Editing a nanobody against a cyanobacterial REase AHJR-like domain

A single tryptophan appears in the whole of this target, on a strand at the binding site, alongside two valines and not far from several acidic side chains. The target is a cyanobacterial REase AHJR-like domain-containing protein, or possibly one domain of it, and the binder is a nanobody. Every structure and binding outcome here comes from computation, not experiment.

Target sequence: MTHQENRSPLEHRRLLRLAKEYQEKGFEVILDPSPDDLPPDLAGCSLDLVAVSTDKTIAAEVRSRETLALNGSEDLRHISEKVQMLPGWEFELVITNPRKKSHAHKGQTDD

Starting nanobody: QVQLQESGGGLVQAGGSLRLSCAASGNTFSTKPYGWYRQAPGKEREFVAAILSSGVTNYADSVKGRFTISRDNAKNTVYLQMNSLKPEDTAVYYCASLPALYWGQGTQVTVSS

Computed backbone of the complex, before any changes:
Amino acid sequence: MTHQENRSPLEHRRLLRLAKEYQEKGFEVILDPSPDDLPPDLAGCSLDLVAVSTDKTIAAEVRSRETLALNGSEDLRHISEKVQMLPGWEFELVITNPRKKSHAHKGQTDD
Amino acid sequence: QVQLQESGGGLVQAGGSLRLSCAASGNTFSTKPYGWYRQAPGKEREFVAAILSSGVTNYADSVKGRFTISRDNAKNTVYLQMNSLKPEDTAVYYCASLPALYWGQGTQVTVSS
């Protein structure tokens, strides 16, 4: 089972926001790319997002700290190594965390 | 999978023009970026031009002002209009979908002086 199939709601929301951020920068974004969207060297990898411009291509992965604690980062290291071998490709890892709830519980406004 | 077929190459004198075509099948054409690349004998394949699904384009410096990339989403086709051709433009020209770079067979362009 791939990371894409087990993505948490937190990771999914952050992924959609990342896609919008790339689109606003002028990239073409492919979410959950299929093997046909990827070079052969990456076709066996499960990627969250590929952002394409006329100059470069970015493979991006989103993980929560919880997911990293449970599953480790070996898949990310493997993806990063393969991406670094491809001319014109870059790798980005985005770490997302739950928002701390210090103010919402008591209705305070100091947060 | 994407299947790409280039056409429109040939022999042309310096200063002449050619229009290359790249017919795409097997994938949703209108949502994908495409590019043209070329490879001269003894050289590595090099970038020529790209077009995003948005219509944004970019060109190699060596072809700016002479070549124009365009797309016709109704025909699933990408074009490369090549004007003011020079002998150094002689190469096999390849179309590819981005970012996967699934190549076609290429089309030979030969520019004689």

Both chains are numbered sequentially, without an antibody numbering scheme. The target's strands supply E28, I30, V50, V52, T57 and W89, a loop carries S53 and T54, and another stretch runs from D36 to P40. Each round edits the nanobody and compares it with the working design, the best so far.

In round one, what does L52Y do in CDR2?

Result: The edit is predicted to impair binding. Binder L52 lies against target E28 and T54, whereas the tyrosine variant has no reliable pose. A broad, rigid ring may fit this spot less well than leucine, although no particular clash can be established.

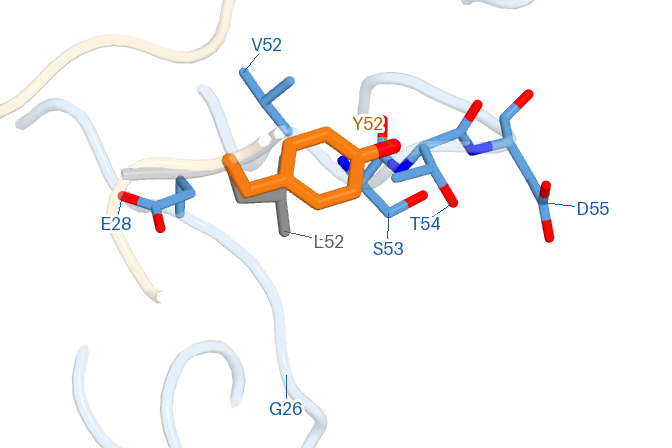
L52Y is overlaid on the earlier pose near target E28, S53 and T54, with the old side chain gray, the new one orange and target residues blue. Dashes in these pictures mark polar contacts in a single prediction; some don't hold up in repeat predictions, and the text doesn't count them.

How do P33R in CDR1 and N58H in CDR2 fare together?

Result: Predicted affinity falls. Binder P33 rests on target V52, and binder N58 on target T54. Both replacements are larger, and arginine adds a positive charge, but the model cannot place this variant with confidence, and neither edit can be singled out.

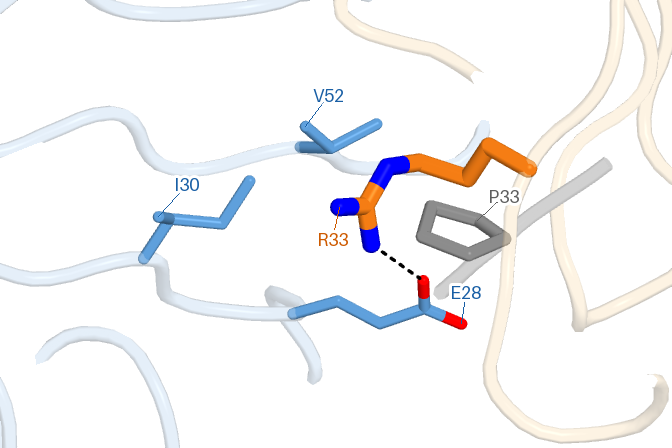
P33R is shown with target E28, I30 and V52.

What follows from A100P in CDR3?

Result: The modelled interaction gets weaker. The methyl group of binder A100 touches target L38. Proline restricts the backbone and removes its amide hydrogen, which might disturb the loop, though the pose is too uncertain to show this.

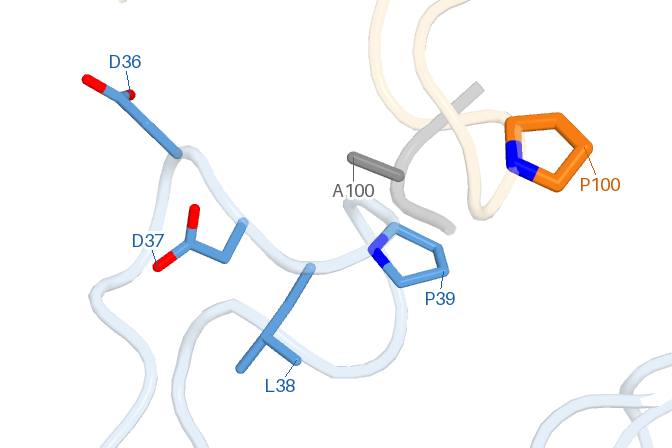
A100P is overlaid on the earlier pose beside target D36 through P39.

What about N58K on its own?

Result: This CDR2 edit is predicted to impair binding. Asparagine sits against target T54, and the longer lysine yields no dependable pose. Target D55 is nearby, but putting a positive charge near an acid does not guarantee a useful pairing.

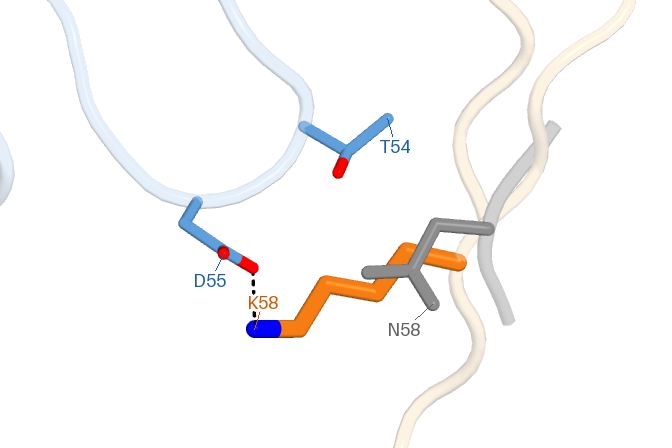
N58K is shown near target T54 and D55.

Where do T31N in CDR1 and S53Y in CDR2 leave the design?

Result: Predicted affinity is about the same. Binder T31 only grazes target E28, and N31 finds no lasting partner. Binder S53 makes two hydrogen bonds to E28, one through the backbone, and tyrosine keeps only that one. The pair is tolerated despite the loss, but the starting nanobody remains the working design.

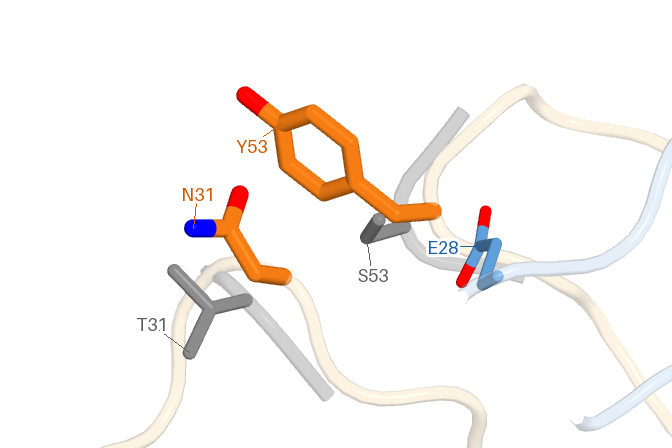
S53Y and T31N are shown with target E28.

What happens with S54K in CDR2?

Result: The modelled interaction gets stronger, and S54K is carried forward. Binder S54 has a backbone hydrogen bond to target E28, while K54 only brushes that residue, so the contacts do not explain the gain. General attraction between lysine and an acidic surface is one possibility.

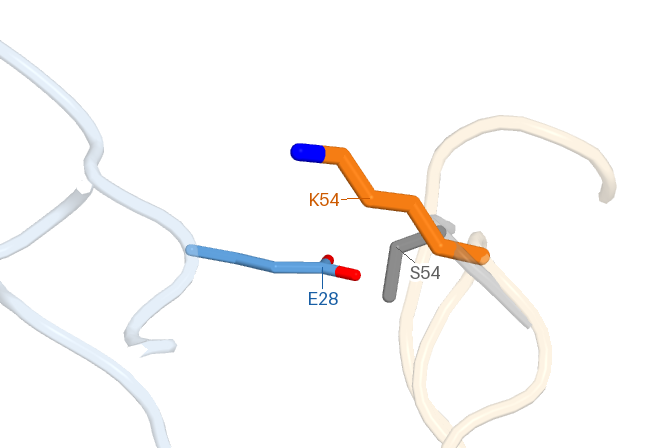
S54K is shown beside target E28.

With K54 in place, how does Y102I in CDR3 compare?

Result: Predicted binding is essentially unchanged, and the edit is not kept. Binder Y102 skims target P35, D36 and L38, while isoleucine skims only D36. Binder P99 also loses its contact with target T57. The aromatic ring appears to contribute little in this setting.

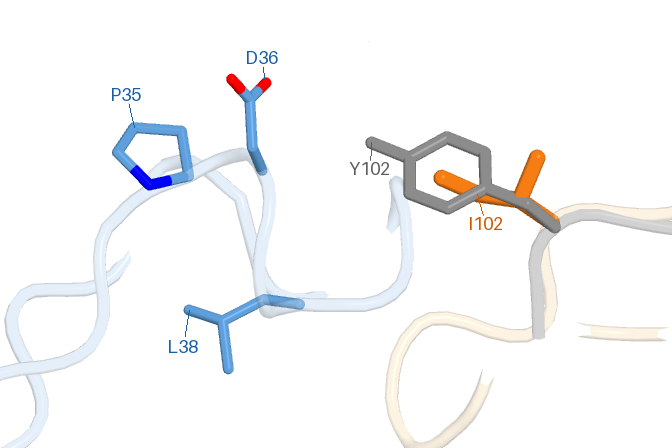
Y102I is shown near target P35, D36 and L38.

What comes of pairing L98V with A100M in CDR3?

Result: Predicted affinity drops. In the working design, binder L98 leans on target V52 and binder A100 on target L38. The edits shorten one nonpolar side chain and lengthen the other, leaving no trustworthy pose. Either could be responsible, and preserving hydrophobic character is apparently not enough.

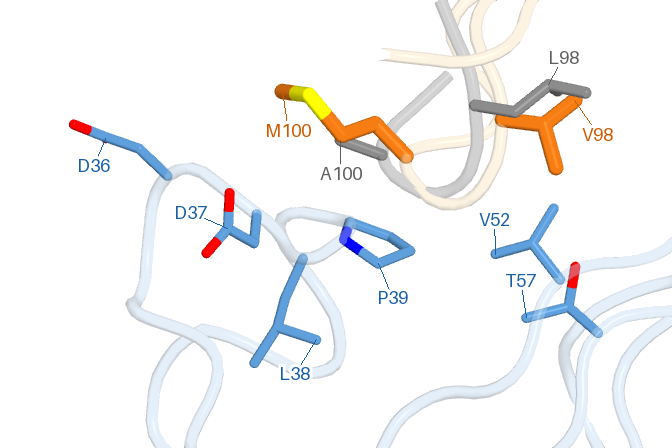
A100M and L98V are shown with target D36 through P39, V52 and T57.

And if A100M comes with L52V in CDR2?

Result: The modelled interaction gets much weaker, with an unresolved pose. Binder L52 spans target E28, S53 and T54, and valine, one carbon shorter, may lack that reach. Methionine again replaces the alanine against target L38. Both A100M variants fare poorly, but each includes a second edit, so its own effect remains unknown.

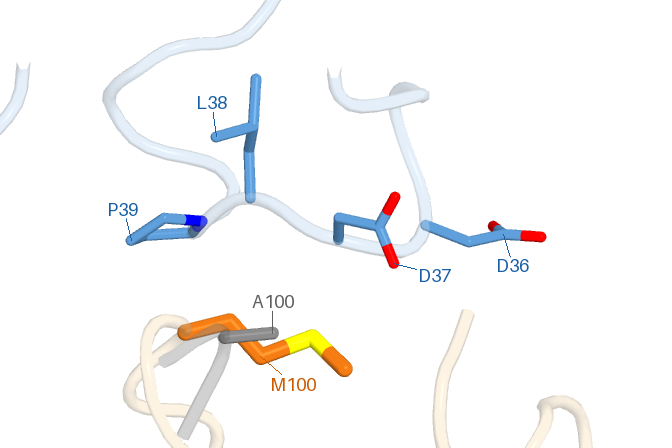
A100M is shown beside target D36 through P39.

How does the nanobody respond to N58Y in CDR2 with A100I in CDR3?

Result: The pair is predicted to impair binding severely. An aromatic ring replaces the amide against target T54, and a side chain branched close to the backbone replaces the methyl against target L38. Either shape might be awkward, but without a credible pose the cause stays open.

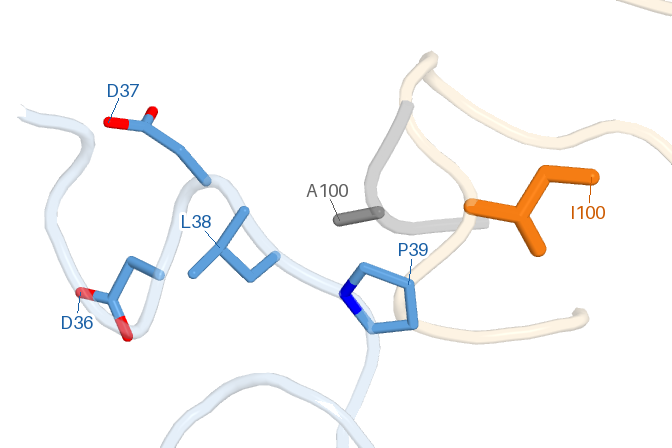
A100I is overlaid on the earlier pose near target D36 through P39.

What does P33R in CDR1 do as a single edit, with K54 present?

Result: Predicted affinity rises, and R33 joins the working design. Arginine keeps proline's contact with target V52 and adds a salt bridge to target E28. Binder N27 also gains a hydrogen bond to target D36. A long hydrocarbon stem with a charged tip plausibly suits this meeting of nonpolar and acidic surfaces. The loss in round two may therefore reflect N58H, the absence of K54, or both.

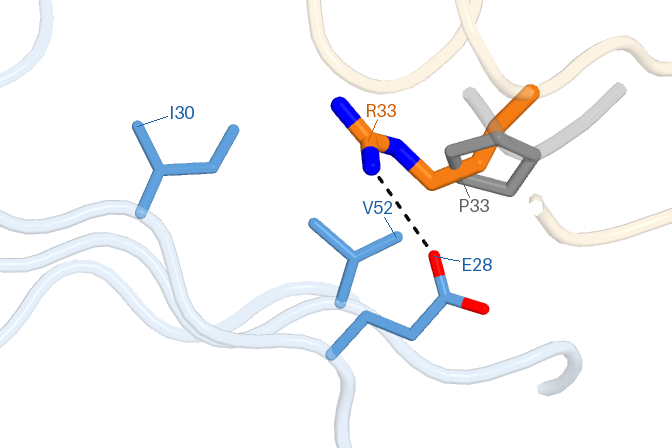
P33R is shown with target E28, I30 and V52.

What is the effect of S53N in CDR2?

Result: The modelled interaction weakens. Asparagine preserves the backbone hydrogen bond to target E28 but loses the second bond that serine makes. A short hydroxyl may be better placed for it than an amide. Yet tyrosine loses the same bond in round five with no net cost, so its value may depend on the surrounding residues.

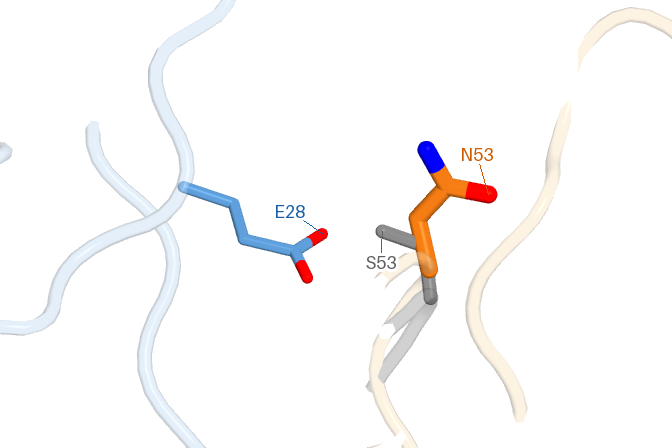
S53N is shown beside target E28.

How do R33H in CDR1 and P99E in CDR3 play out?

Result: Predicted affinity falls steeply. Histidine touches target E28 and V52 but makes no salt bridge. Binder P99 nestles among target I30, V50, V52, T57 and W89, whereas glutamate touches only target D37, probably because a carboxylate is ill suited to that largely nonpolar patch.

The rest of the interface shifts too. Binder K32 gains a salt bridge to target D37 and a hydrogen bond to the D36 backbone, and binder K54 settles against target E28. Meanwhile binder N27 loses its bond to D36, binder S53 its backbone bond to E28, and binder A100 its contact with L38. The two edits' shares cannot be separated.

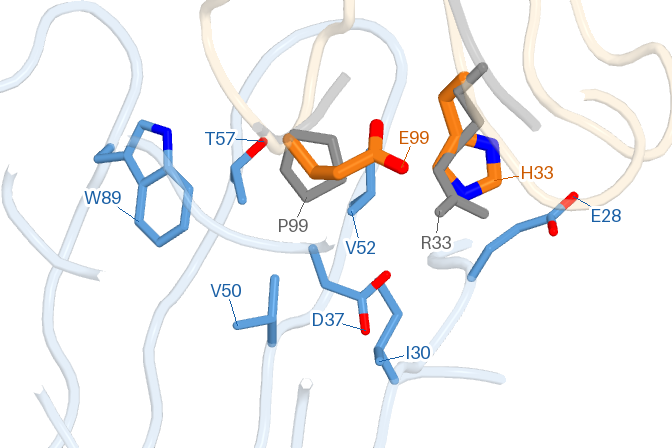
P99E and R33H are shown with target E28, I30, D37, V50, V52, T57 and W89.

What do N58G in CDR2 and L101M in CDR3 bring?

Result: Together they are predicted to improve binding, and both are kept. Binder N58 by now touches target T54 and hydrogen bonds to D55, while glycine only grazes T54. Binder L101 brushes target P39 and W89, and methionine only W89. Binder N27 loses its bond to target D36. These thinner contacts do not account for the gain, although glycine might ease crowding or backbone strain.

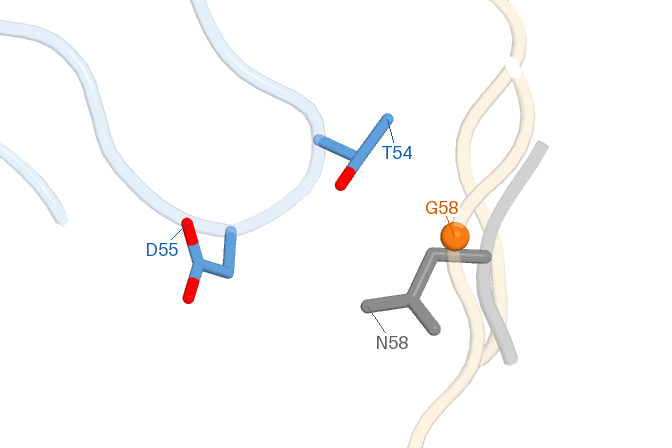
N58G is shown near target T54 and D55.

What happens when CDR2 takes L52T and G58K?

Result: The modelled interaction becomes far weaker, and its geometry is uncertain. Threonine is shorter and more polar than the leucine covering target E28, S53 and T54. Lysine, already unfavorable in round four, puts a long side chain where glycine has little contact with T54. Both may contribute.

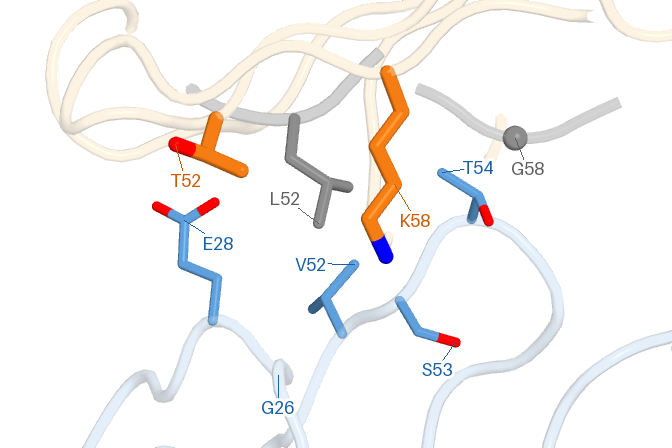
L52T and G58K are shown with target E28, V52, S53 and T54.

And L52S alone?

Result: Predicted affinity falls sharply, and no convincing pose emerges. Here the loss belongs to one CDR2 edit. Serine has little nonpolar surface to lay across target E28, S53 and T54. Taken with the tyrosine result, this suggests that leucine's particular size and shape matter.

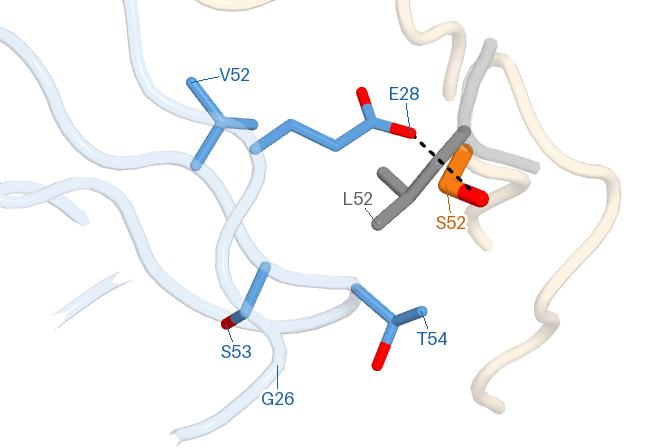
L52S is shown near target E28, V52, S53 and T54.

What do A100Q and Y102M do together in CDR3?

Result: The modelled interaction strengthens, and both enter the working design. Glutamine retains alanine's contact with target L38, adds one with D37 and hydrogen bonds to the backbone of D36. Binder Y102 now rests on target P40, as does its methionine replacement, and binder S30 gains contact with target D36.

Position 100 can thus hold a larger residue. Glutamine's amide offers a side-chain hydrogen bond that proline, methionine and isoleucine cannot, which may be the difference, though Y102M could share the credit.

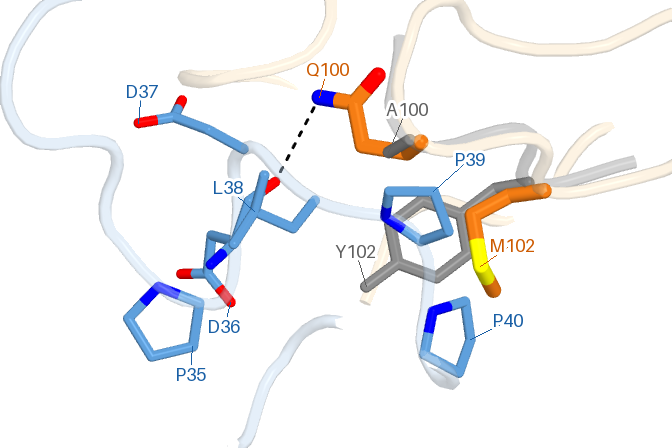
A100Q and Y102M are shown with target P35 through P40.

How does the design fare with L52N and T57P in CDR2?

Result: The pair is predicted to impair binding greatly. Asparagine keeps leucine's contact with target E28 but loses target S53 and T54. Binder position 57 only skims T54 before and after. Binder M101 gains contacts with target P39 and P87, but binder S30 leaves target D36, and the hydrogen bonds from binder K54 to E28 and binder Q100 to D36 disappear. Losing leucine fits the earlier pattern, though proline might also distort the backbone.

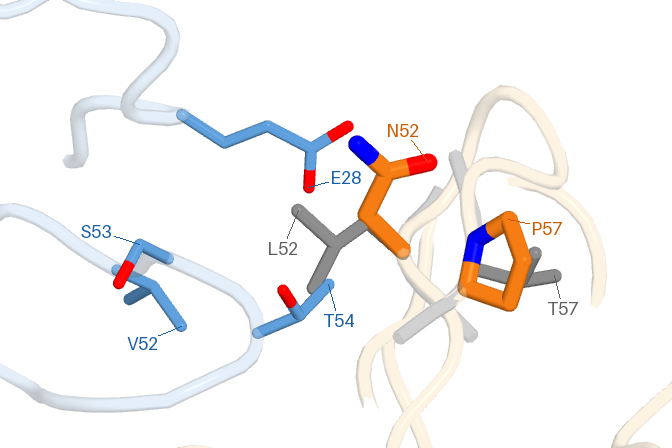
L52N and T57P are shown with target E28, V52, S53 and T54.

The best design overall is the one from round seventeen, carrying P33R, S54K, N58G, A100Q, L101M and Y102M. Its predicted binding is far stronger than the starting nanobody's, and its interface is modelled with confidence.

Final nanobody: QVQLQESGGGLVQAGGSLRLSCAASGNTFSTKRYGWYRQAPGKEREFVAAILSKGVTGYADSVKGRFTISRDNAKNTVYLQMNSLKPEDTAVYYCASLPQMMWGQGTQVTVSS

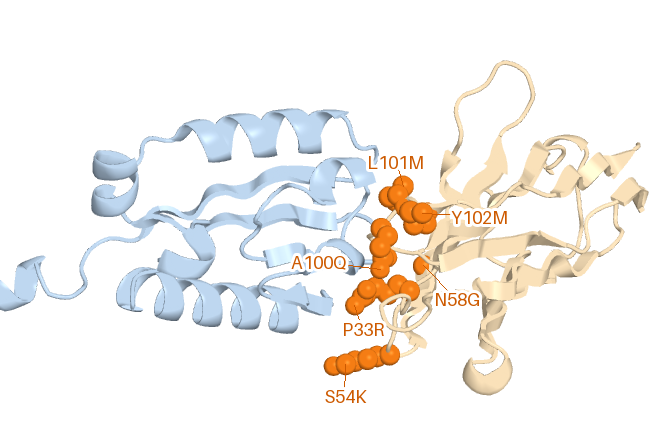
The final complex shows the target in pale blue and the binder in pale orange, with side chains that differ from the start as orange spheres.

So what does this target want from a binder? Around target E28, the predictions favor arginine at binder position 33, forming a salt bridge while covering target V52, with serine at 53 and lysine at 54, both hydrogen bonded to E28 in the final model. They favor leucine at binder position 52 across target E28, S53 and T54, and a compact, nonpolar proline at 99 against target I30, V50, V52 and W89. Along target D36 to P40, they favor glutamine at binder position 100 paired with methionine at 102, supported by binder N27 and S30 at D36. Glycine at 58 is favored together with methionine at 101.

The predictions argue against replacing binder L52, against asparagine at 53, and against lysine or bulky rings at 58. They also discourage an acid at 99 and proline, methionine or isoleucine at 100, although several of these warnings rest on paired edits or uncertain poses.